A nanobody against a YrhB domain-containing protein from Spirosoma

The target, a YrhB domain-containing protein: MKTAVLYAFLIITCQSVKKHPTSKMTQQEARTIALEYMKTLDLDKPGEHFVIIDSKIIEKSYAWVFPITTEMHNKTGDIKYAVPGVGPIIVDRQHRTAHIAPTSVPIETYLKYYEDQLKKP

The starting nanobody, numbered sequentially along its chain: QVQLQESGGGLVQPGGSLRLSCAASGSITGIPQTGWYRQPPGKQREWVATIFPRGYPAYADSVKGRFAISRDNAKNTVYLQMNDLKPEDTAVYYCNAEWGLDPSWGQGTQVTVSS

Folding the sequences together gives this model.
Amino acid sequence: MKTAVLYAFLIITCQSVKKHPTSKMTQQEARTIALEYMKTLDLDKPGEHFVIIDSKIIEKSYAWVFPITTEMHNKTGDIKYAVPGVGPIIVDRQHRTAHIAPTSVPIETYLKYYEDQLKKP
Amino acid sequence: QVQLQESGGGLVQPGGSLRLSCAASGSITGIPQTGWYRQPPGKQREWVATIFPRGYPAYADSVKGRFAISRDNAKNTVYLQMNDLKPEDTAVYYCNAEWGLDPSWGQGTQVTVSS
Repeated sequence: MKTAVLYAFLIITCQSVKKHPTSKMTQQEARTIALEYMKTLDLDKPGEHFVIIDSKIIEKSYAWVFPITTEMHNKTGDIKYAVPGVGPIIVDRQHRTAHIAPTSVPIETYLKYYEDQLKKP
Repeated sequence: QVQLQESGGGLVQPGGSLRLSCAASGSITGIPQTGWYRQPPGKQREWVATIFPRGYPAYADSVKGRFAISRDNAKNTVYLQMNDLKPEDTAVYYCNAEWGLDPSWGQGTQVTVSS
């Protein structure tokens, strides 16, 4: 019996329940959160639809990492379709929240910083 | 819109020191993540150092122990103190600042380490 503790946080007026995050968040659960978060960023412009780069997804014990780029860049590899300044989406496995990582620091350096911030009392 | 201006580059002998400055101006809100990249002659731009908003620094392995990044929030300026400089440190140094999406970049300042 697991569950549902984080889902209860999303119910404003309903009393609901239960208990997680005892199980490991799956890639698909995290992907759904990342895609919903991407919509809030309003990144898409005519000709610049953003997608997750499936081959570069990273799993950490504390987060899932979803690199993103334009659909045309993902399909063709042609850098003229790349949009600078758009970092990967980080999905926090404990808090079930998402944010975008900065692009001006290597991703592994940022992830170490992020993990260290989670451990602060 | 934020503009960044580097200064402090120059010619220095191996083993010498330089301090680079990156001054921010324009519509500044909050404390950004700020850092330095460098582009050696004929090579791609490479990361050097970053200072996160709460003052946590991070460095590339090639500069640890020799370079120190710091920030003066009152002056909206980030510094890179470069000690024990080596010919391999020769590059154009660019600062950047990032409040969210889309970092701002400076125009670069040349550092040349040569006898």

All structures and binding effects described here are computed, and none has been measured.

The first mutant, Asn96Gln, is predicted to destabilize the complex greatly. In the starting design, Asn96 in the nanobody's CDR3 forms a hydrogen bond with Ser104, in a loop of the target. With glutamine there, no reliable binding arrangement emerges. The amide is the same but sits one carbon farther out, so the site may have little room for extra length.

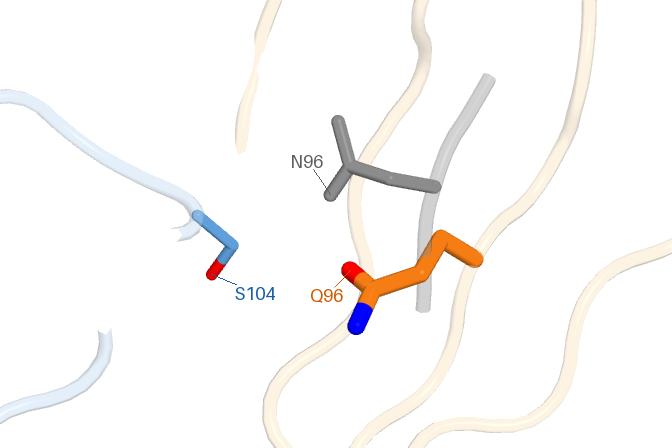
Asn96Gln beside target Ser104, with the old side chain in gray, the new one in orange and the target in blue. The close-ups each come from a single predicted structure, whose polar contacts are dashed; a bond that most other predictions lack is treated as absent in the text.

Pro57Leu, in CDR2, is predicted to leave the stability of the complex about unchanged. Neither residue makes lasting contact with the target. Elsewhere, the nanobody's Thr50 loses touch with target Val105, and its Asp102 gives up a backbone hydrogen bond to target Gly85, at no apparent net cost. The starting design remains the best so far.

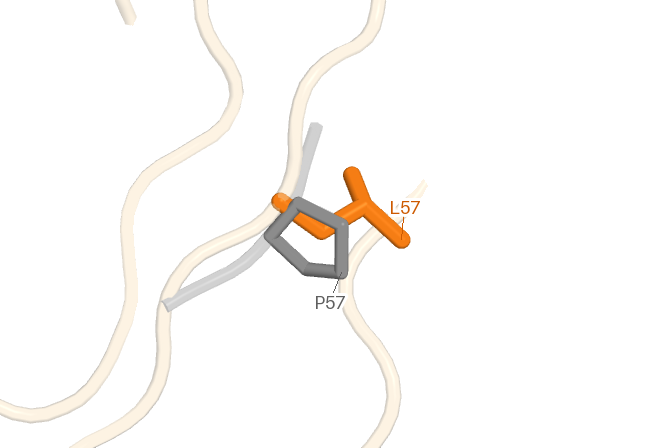
Pro57Leu, with no target residue near enough to be drawn.

The CDR3 pair Glu98Asp + Asp102Val is predicted to destabilize the complex. The nanobody's Glu98 lies against target Pro102 and hydrogen-bonds to both the backbone and the side chains of target Thr103 and Ser104. The shorter aspartate keeps most of this network but misses the Thr103 side chain, and the nanobody's Asn96 also loses its bond. Val102 retains the link to target Gly85, which needs only backbone atoms. Reduced reach at position 98 is a plausible cause, though the two swaps are not separated.

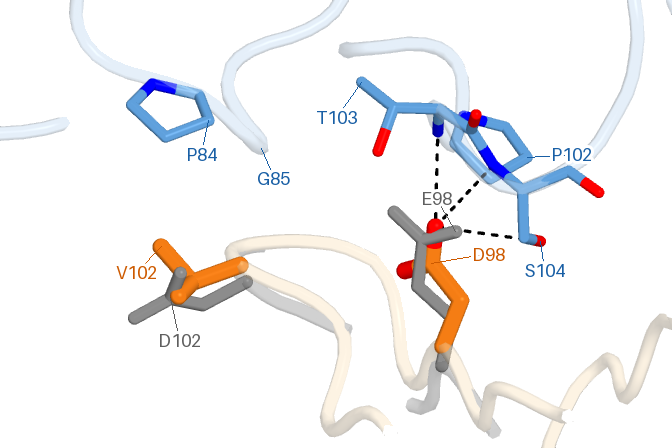
Glu98Asp + Asp102Val with target Pro84, Gly85, Pro102, Thr103 and Ser104.

For Phe52Leu + Glu98Leu, the prediction is a strongly destabilized complex. Phe52, in CDR2, normally rests on a hydrophobic patch formed by target Val105, Tyr110 and Tyr113. Leucine offers less surface there, and at position 98 it cannot make glutamate's side-chain hydrogen bonds. The mutant finds no dependable position on the target, and either swap could be responsible.

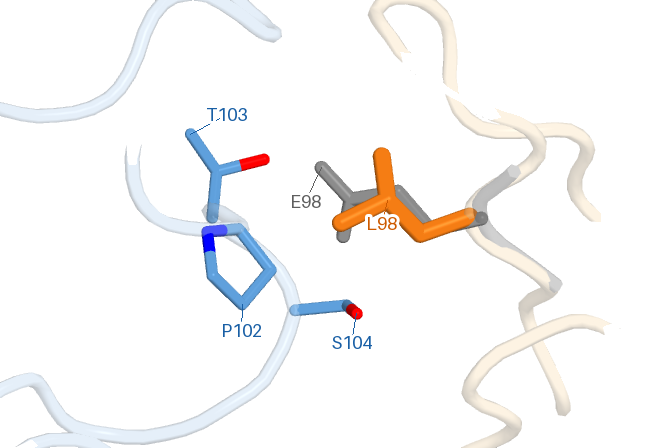
Glu98Leu, overlaid on the earlier design's pose, with target Pro102, Thr103 and Ser104.

Phe52Ile alone is predicted to destabilize the complex severely, and its binding geometry is uncertain. Isoleucine is hydrophobic, but it branches close to the backbone and has no flat face. The patch of target Val105, Tyr110 and Tyr113 therefore seems to need the reach and shape of a ring as well as nonpolar character.

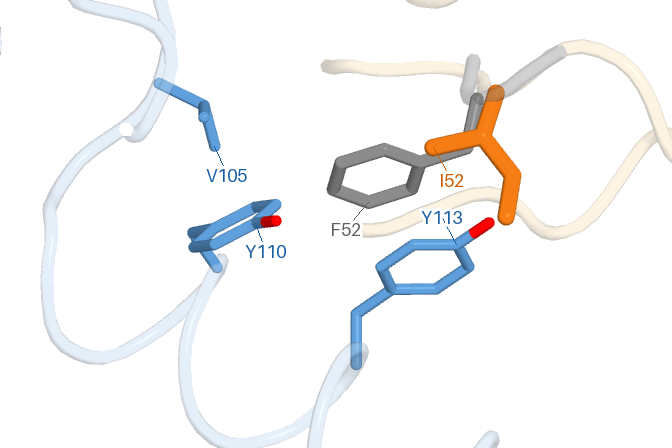
Phe52Ile, overlaid on the earlier design's pose, with target Val105, Tyr110 and Tyr113.

A large destabilization is predicted for Asn96Asp. The nanobody's asparagine hydrogen-bonds to target Ser104, whereas the aspartate mutant yields no credible complex. The two side chains are nearly the same size, but aspartate lacks a hydrogen-bond donor and adds a negative charge near the nanobody's Glu98. Together with the glutamine result, this suggests that both length and chemistry matter here.

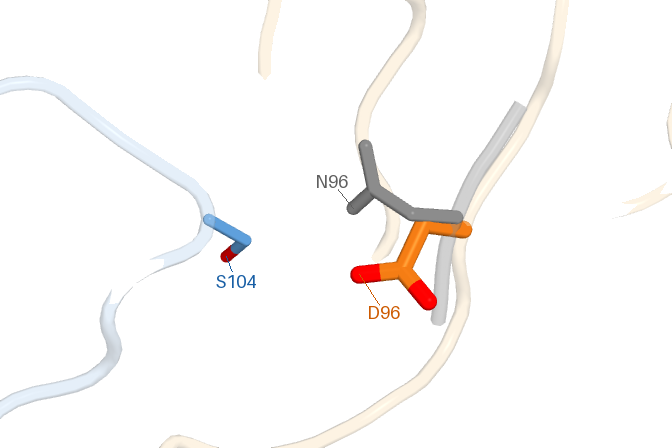
Asn96Asp beside target Ser104.

Phe52Tyr + Ala58Ile is predicted to destabilize the complex markedly. The first swap adds a hydroxyl to the ring that meets the target's hydrophobic patch. The second puts a branched side chain in CDR2 where alanine only grazes target Thr109. Crowding at either site is conceivable, but the mutant's placement is too uncertain to tell.

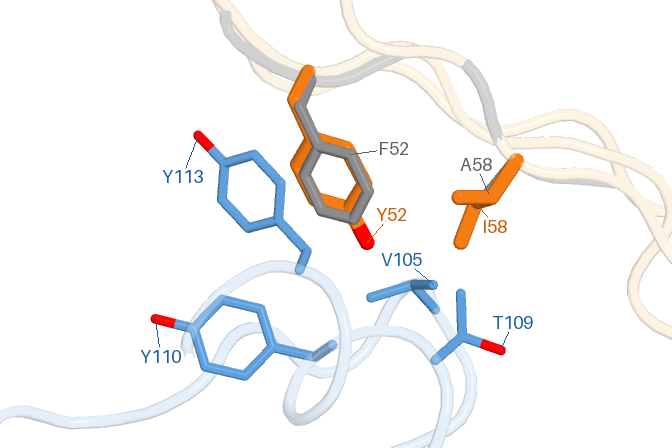
Phe52Tyr + Ala58Ile, overlaid on the earlier design's pose, with target Val105, Thr109, Tyr110 and Tyr113.

With Phe52Tyr + Tyr56Phe, the complex is predicted to be far less stable. The nanobody's Tyr56 leans against Tyr113 and hydrogen-bonds to Asp116, both on a target helix. Phenylalanine keeps the ring but lacks the hydroxyl suited to that carboxylate. In effect, a hydroxyl moves from a polar partner to a largely nonpolar patch. No convincing pose results, and the share of each swap is unknown.

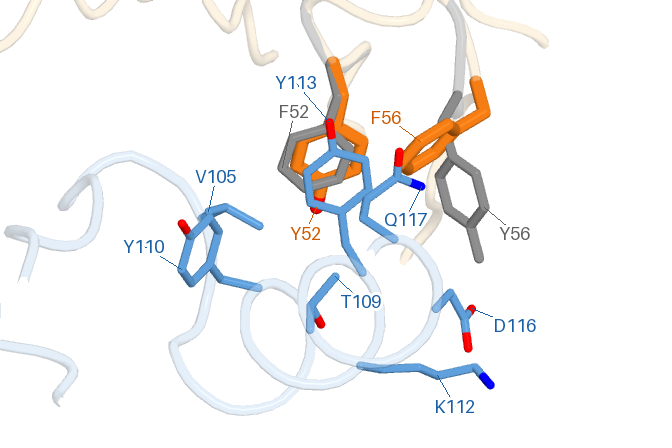
Phe52Tyr + Tyr56Phe, overlaid on the earlier design's pose, with target residues including Val105, Tyr110, Tyr113 and Asp116.

Phe52Tyr by itself is predicted to destabilize the complex greatly, again leaving no well-defined pose. Its added hydroxyl may not fit among target Val105, Tyr110 and Tyr113, or may be buried without a partner. This swap could account for both preceding results, which consequently say little about Ala58Ile or Tyr56Phe.

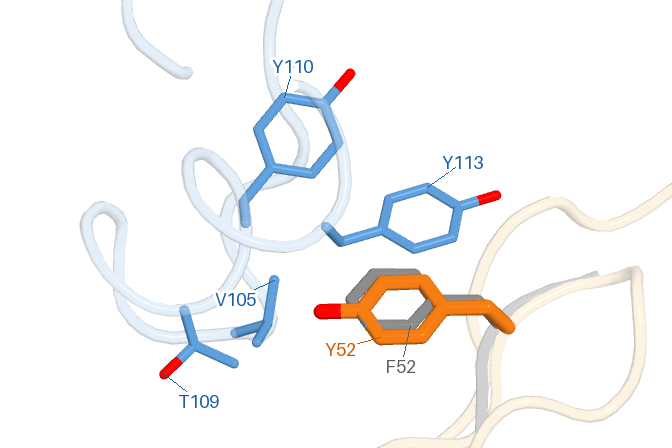
Phe52Tyr, overlaid on the earlier design's pose, with target Val105, Thr109, Tyr110 and Tyr113.

Asn96Lys + Glu98Tyr brings a steep predicted loss of stability. Both original CDR3 residues hydrogen-bond to target Ser104, and Glu98 also engages target Pro102 and Thr103. A long cation and a bulky ring are probably poor substitutes along this loop, although no trustworthy arrangement is available to show their separate effects. The starting design is still the best so far.

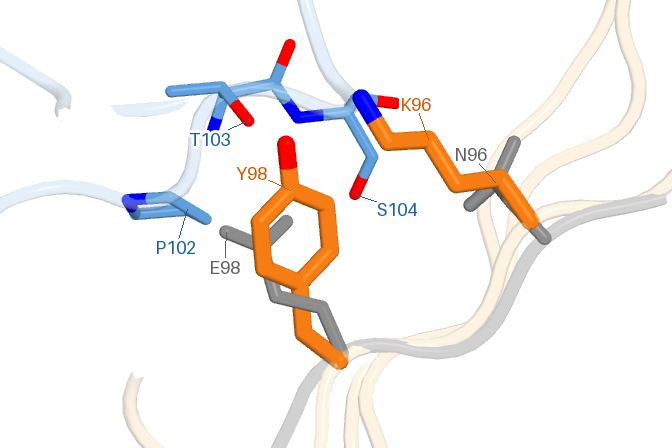
Asn96Lys + Glu98Tyr, overlaid on the earlier design's pose, with target Pro102, Thr103 and Ser104.

Arg54Asp, in CDR2, is predicted to stabilize the complex greatly. Arginine only brushes target Tyr113 and Gln117. Aspartate settles against Tyr113, hydrogen-bonds to Gln117 and forms a salt bridge with target Lys120. The swap replaces a long, positive side chain near that lysine with a short, negative one, so both fit and charge may contribute. This mutant becomes the best design so far, and the following swaps are made on it.

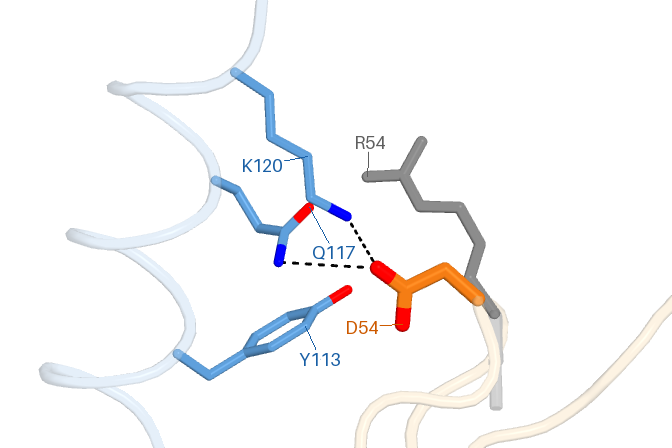
Arg54Asp with target Tyr113, Gln117 and Lys120.

Phe52Leu is predicted to destabilize the new complex strongly. Of phenylalanine's three partners on the target, leucine keeps Tyr113 and loses Val105 and Tyr110. The nanobody's Gln33 and Asn96 lose their hydrogen bonds to target Ser104, and its Tyr56 loses the bond to target Asp116. New contacts from nanobody Thr50 and Glu98 to the target loop do not compensate. The phenyl ring appears to hold the surrounding interface in place by spanning the target's loop and helix.

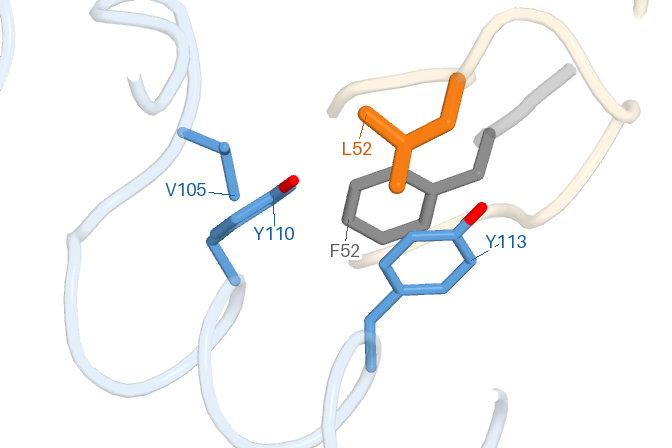
Phe52Leu with target Val105, Tyr110 and Tyr113.

The prediction for Asp54Trp is a sharply destabilized complex, with no reliable docking. Tryptophan cannot reproduce aspartate's salt bridge to target Lys120, and its large ring may crowd target Tyr113 and Gln117. Like arginine, it may simply be too big for this position.

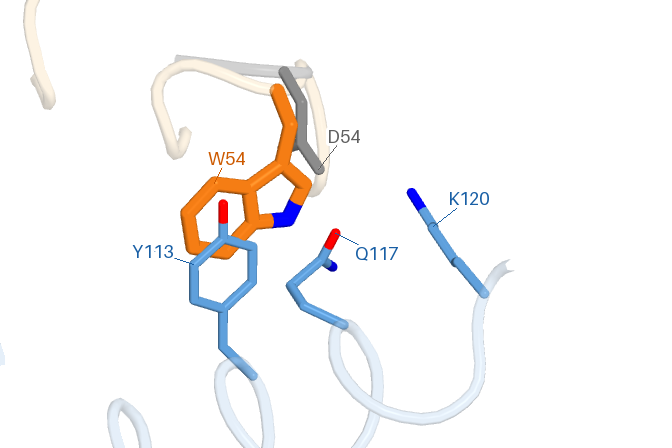
Asp54Trp, overlaid on the earlier design's pose, with target Tyr113, Gln117 and Lys120.

Pro53Arg + Asp54Asn is predicted to destabilize the complex. The nanobody's Asn54 keeps the hydrogen bond to target Gln117 but loses the salt bridge and the close contact with target Tyr113. Arg53 finds no steady partner, where proline lightly touched that tyrosine. The nanobody's Glu98 lies closer against the target loop, while its Gln33 and Asn96 no longer bond to target Ser104. The decline cannot be assigned to either swap alone.

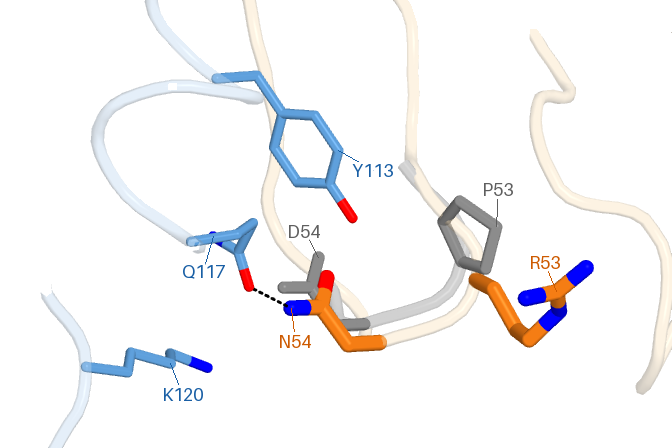
Pro53Arg + Asp54Asn with target Tyr113, Gln117 and Lys120.

Asp54Thr makes little difference to the predicted stability of the complex. Threonine gives up aspartate's interactions with target Gln117 and Lys120 and instead hydrogen-bonds to target Tyr113. Since a neutral residue does about as well, the salt bridge seems dispensable. The earlier gain may owe more to replacing arginine with a short polar side chain. Asp54 stays in the best design so far.

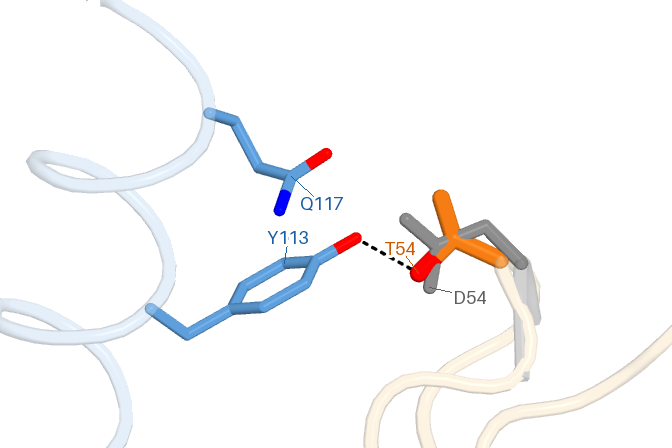
Asp54Thr with target Tyr113 and Gln117, the old binder overlaid on the new pose.

Ala58His is predicted to destabilize the complex heavily. Histidine makes fuller contact with target Thr109 than alanine does, but the nanobody's nearby Tyr56 loses both its contact with target Tyr113 and its hydrogen bond to target Asp116. The larger side chain probably pushes this part of CDR2 away from the helix, so that one added contact costs more valuable ones.

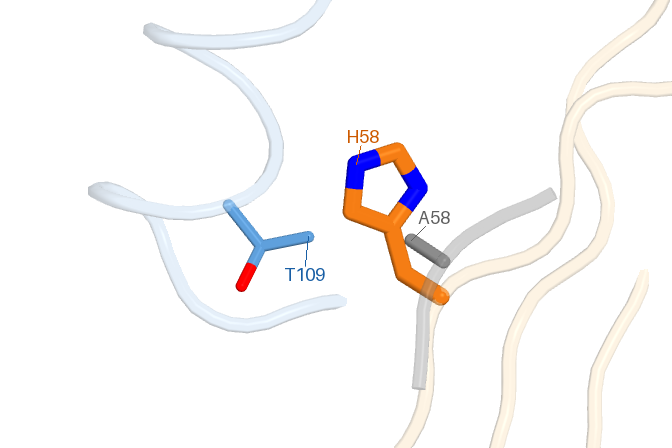
Ala58His beside target Thr109.

In CDR1, Gln33Trp causes a large predicted destabilization. Glutamine touches target Pro102 and hydrogen-bonds to target Ser104. Tryptophan keeps the proline contact and reaches target Tyr110, but the hydrogen bond is gone. The nanobody's Phe52 also loses target Val105, and its Asn96 loses target Ser104. The bulky indole may be intruding on the patch that Phe52 occupies.

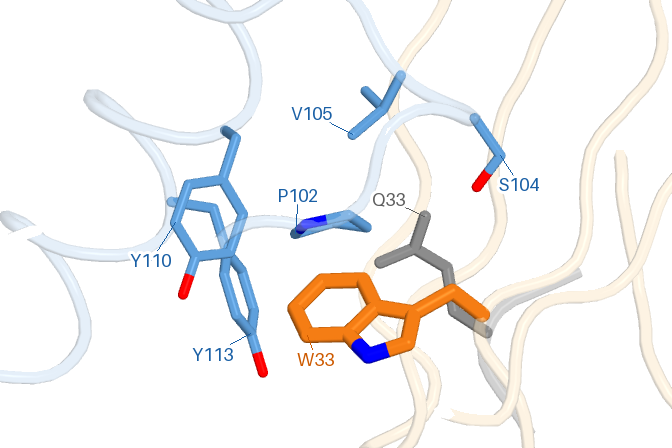
Gln33Trp with target Pro102, Ser104, Val105, Tyr110 and Tyr113.

Pro53Gly is predicted to stabilize the complex. Proline just grazes target Tyr113, and glycine has no lasting target contact. The nanobody's Glu98 gains close contact with target Thr103 and Ser104, yet three nanobody residues lose hydrogen bonds: Gln33 and Asn96 to target Ser104, and Asp54 to target Gln117. These changes do not readily explain the gain, though a more flexible backbone next to Phe52 might let CDR2 settle better. Evidently those bonds are not essential, so the sensitivity of position 96 may reflect local fit more than its bond to the serine. Gly53 joins Asp54 in the best design so far.

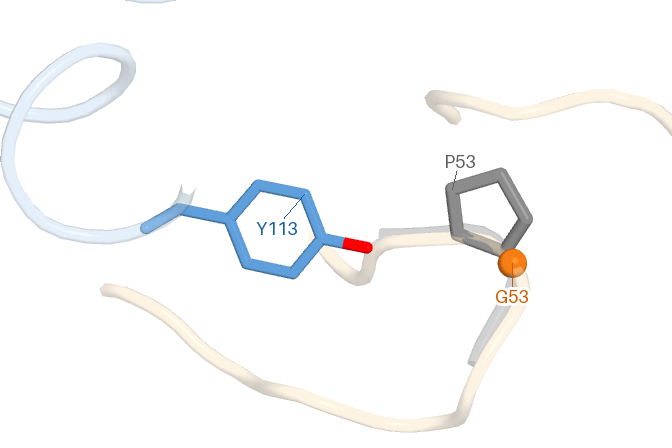
Pro53Gly beside target Tyr113.

Gln33Val + Pro103Leu is predicted to stabilize the complex further. By now the nanobody's Gln33 only rests against target Pro102, and valine preserves that contact with a compact, nonpolar side chain. In CDR3, Pro103 skims target Thr103, while leucine lightly touches both Thr103 and Ser104. Removing an unpaired amide from the interface could help, as could freeing the CDR3 backbone, but the contacts change little and neither swap is tested alone. Both are kept.

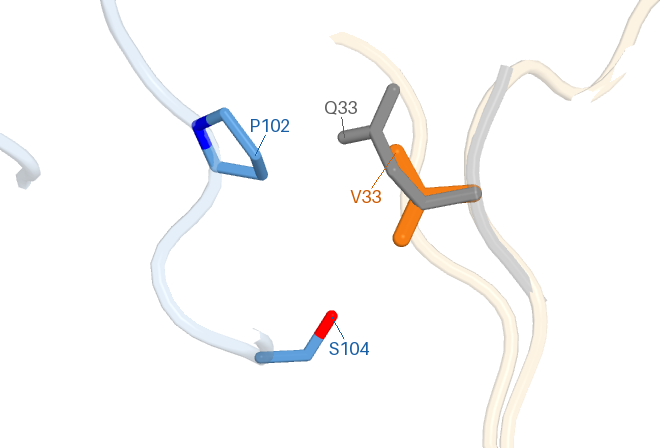
Gln33Val, one swap of the pair, with target Pro102 and Ser104.

The best design overall carries Gln33Val + Pro53Gly + Arg54Asp + Pro103Leu. It is predicted to form a far more stable complex than the starting nanobody, and its interface is modelled with confidence.

Its sequence: QVQLQESGGGLVQPGGSLRLSCAASGSITGIPVTGWYRQPPGKQREWVATIFGDGYPAYADSVKGRFAISRDNAKNTVYLQMNDLKPEDTAVYYCNAEWGLDLSWGQGTQVTVSS

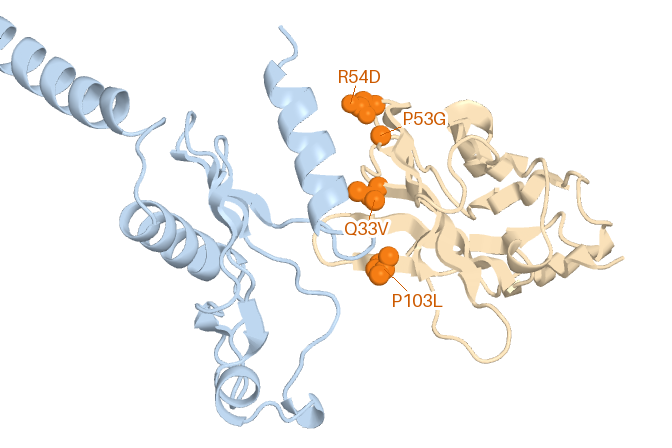
The whole final complex, with the target in pale blue, the nanobody in pale orange and the side chains that differ from the start as orange spheres.

On this target, the predictions favor a binder that grips the loop from Pro102 to Pro106 together with the adjoining helix. Phenylalanine at nanobody position 52 bridges the two through target Val105, Tyr110 and Tyr113, and leucine, isoleucine and tyrosine all fare much worse. The nanobody's Trp47 and Thr50 add cover over target Val105, with Trp47 extending to target Pro106 and Thr109, and its Leu101 meets target Leu43 and Ile100. These residues are never varied, so their roles rest on the modelled contacts alone.

Along the target loop, the favored residue at nanobody position 98 is glutamate, which reaches the backbone and side chains of target Thr103 and Ser104, although it is only ever replaced alongside another swap. The nanobody's Tyr37 also hydrogen-bonds to the Ser104 backbone. Asparagine is best retained at nanobody position 96, even though its hydrogen bond is absent from the final complex. Valine suits position 33, against target Pro102, at least in company with the nanobody's Leu103.

Along the target helix, the predictions favor a short polar residue, aspartate or threonine, at nanobody position 54, where the final aspartate touches and hydrogen-bonds to target Tyr113. They also favor glycine at 53, a small residue at 58, and keeping Tyr56 in reach of target Tyr113 and Asp116. The swaps to avoid are those that alter the ring at nanobody position 52, lengthen or charge position 96, or put bulky side chains at 33, 54 or 58, where added size appears to disturb more than it contributes.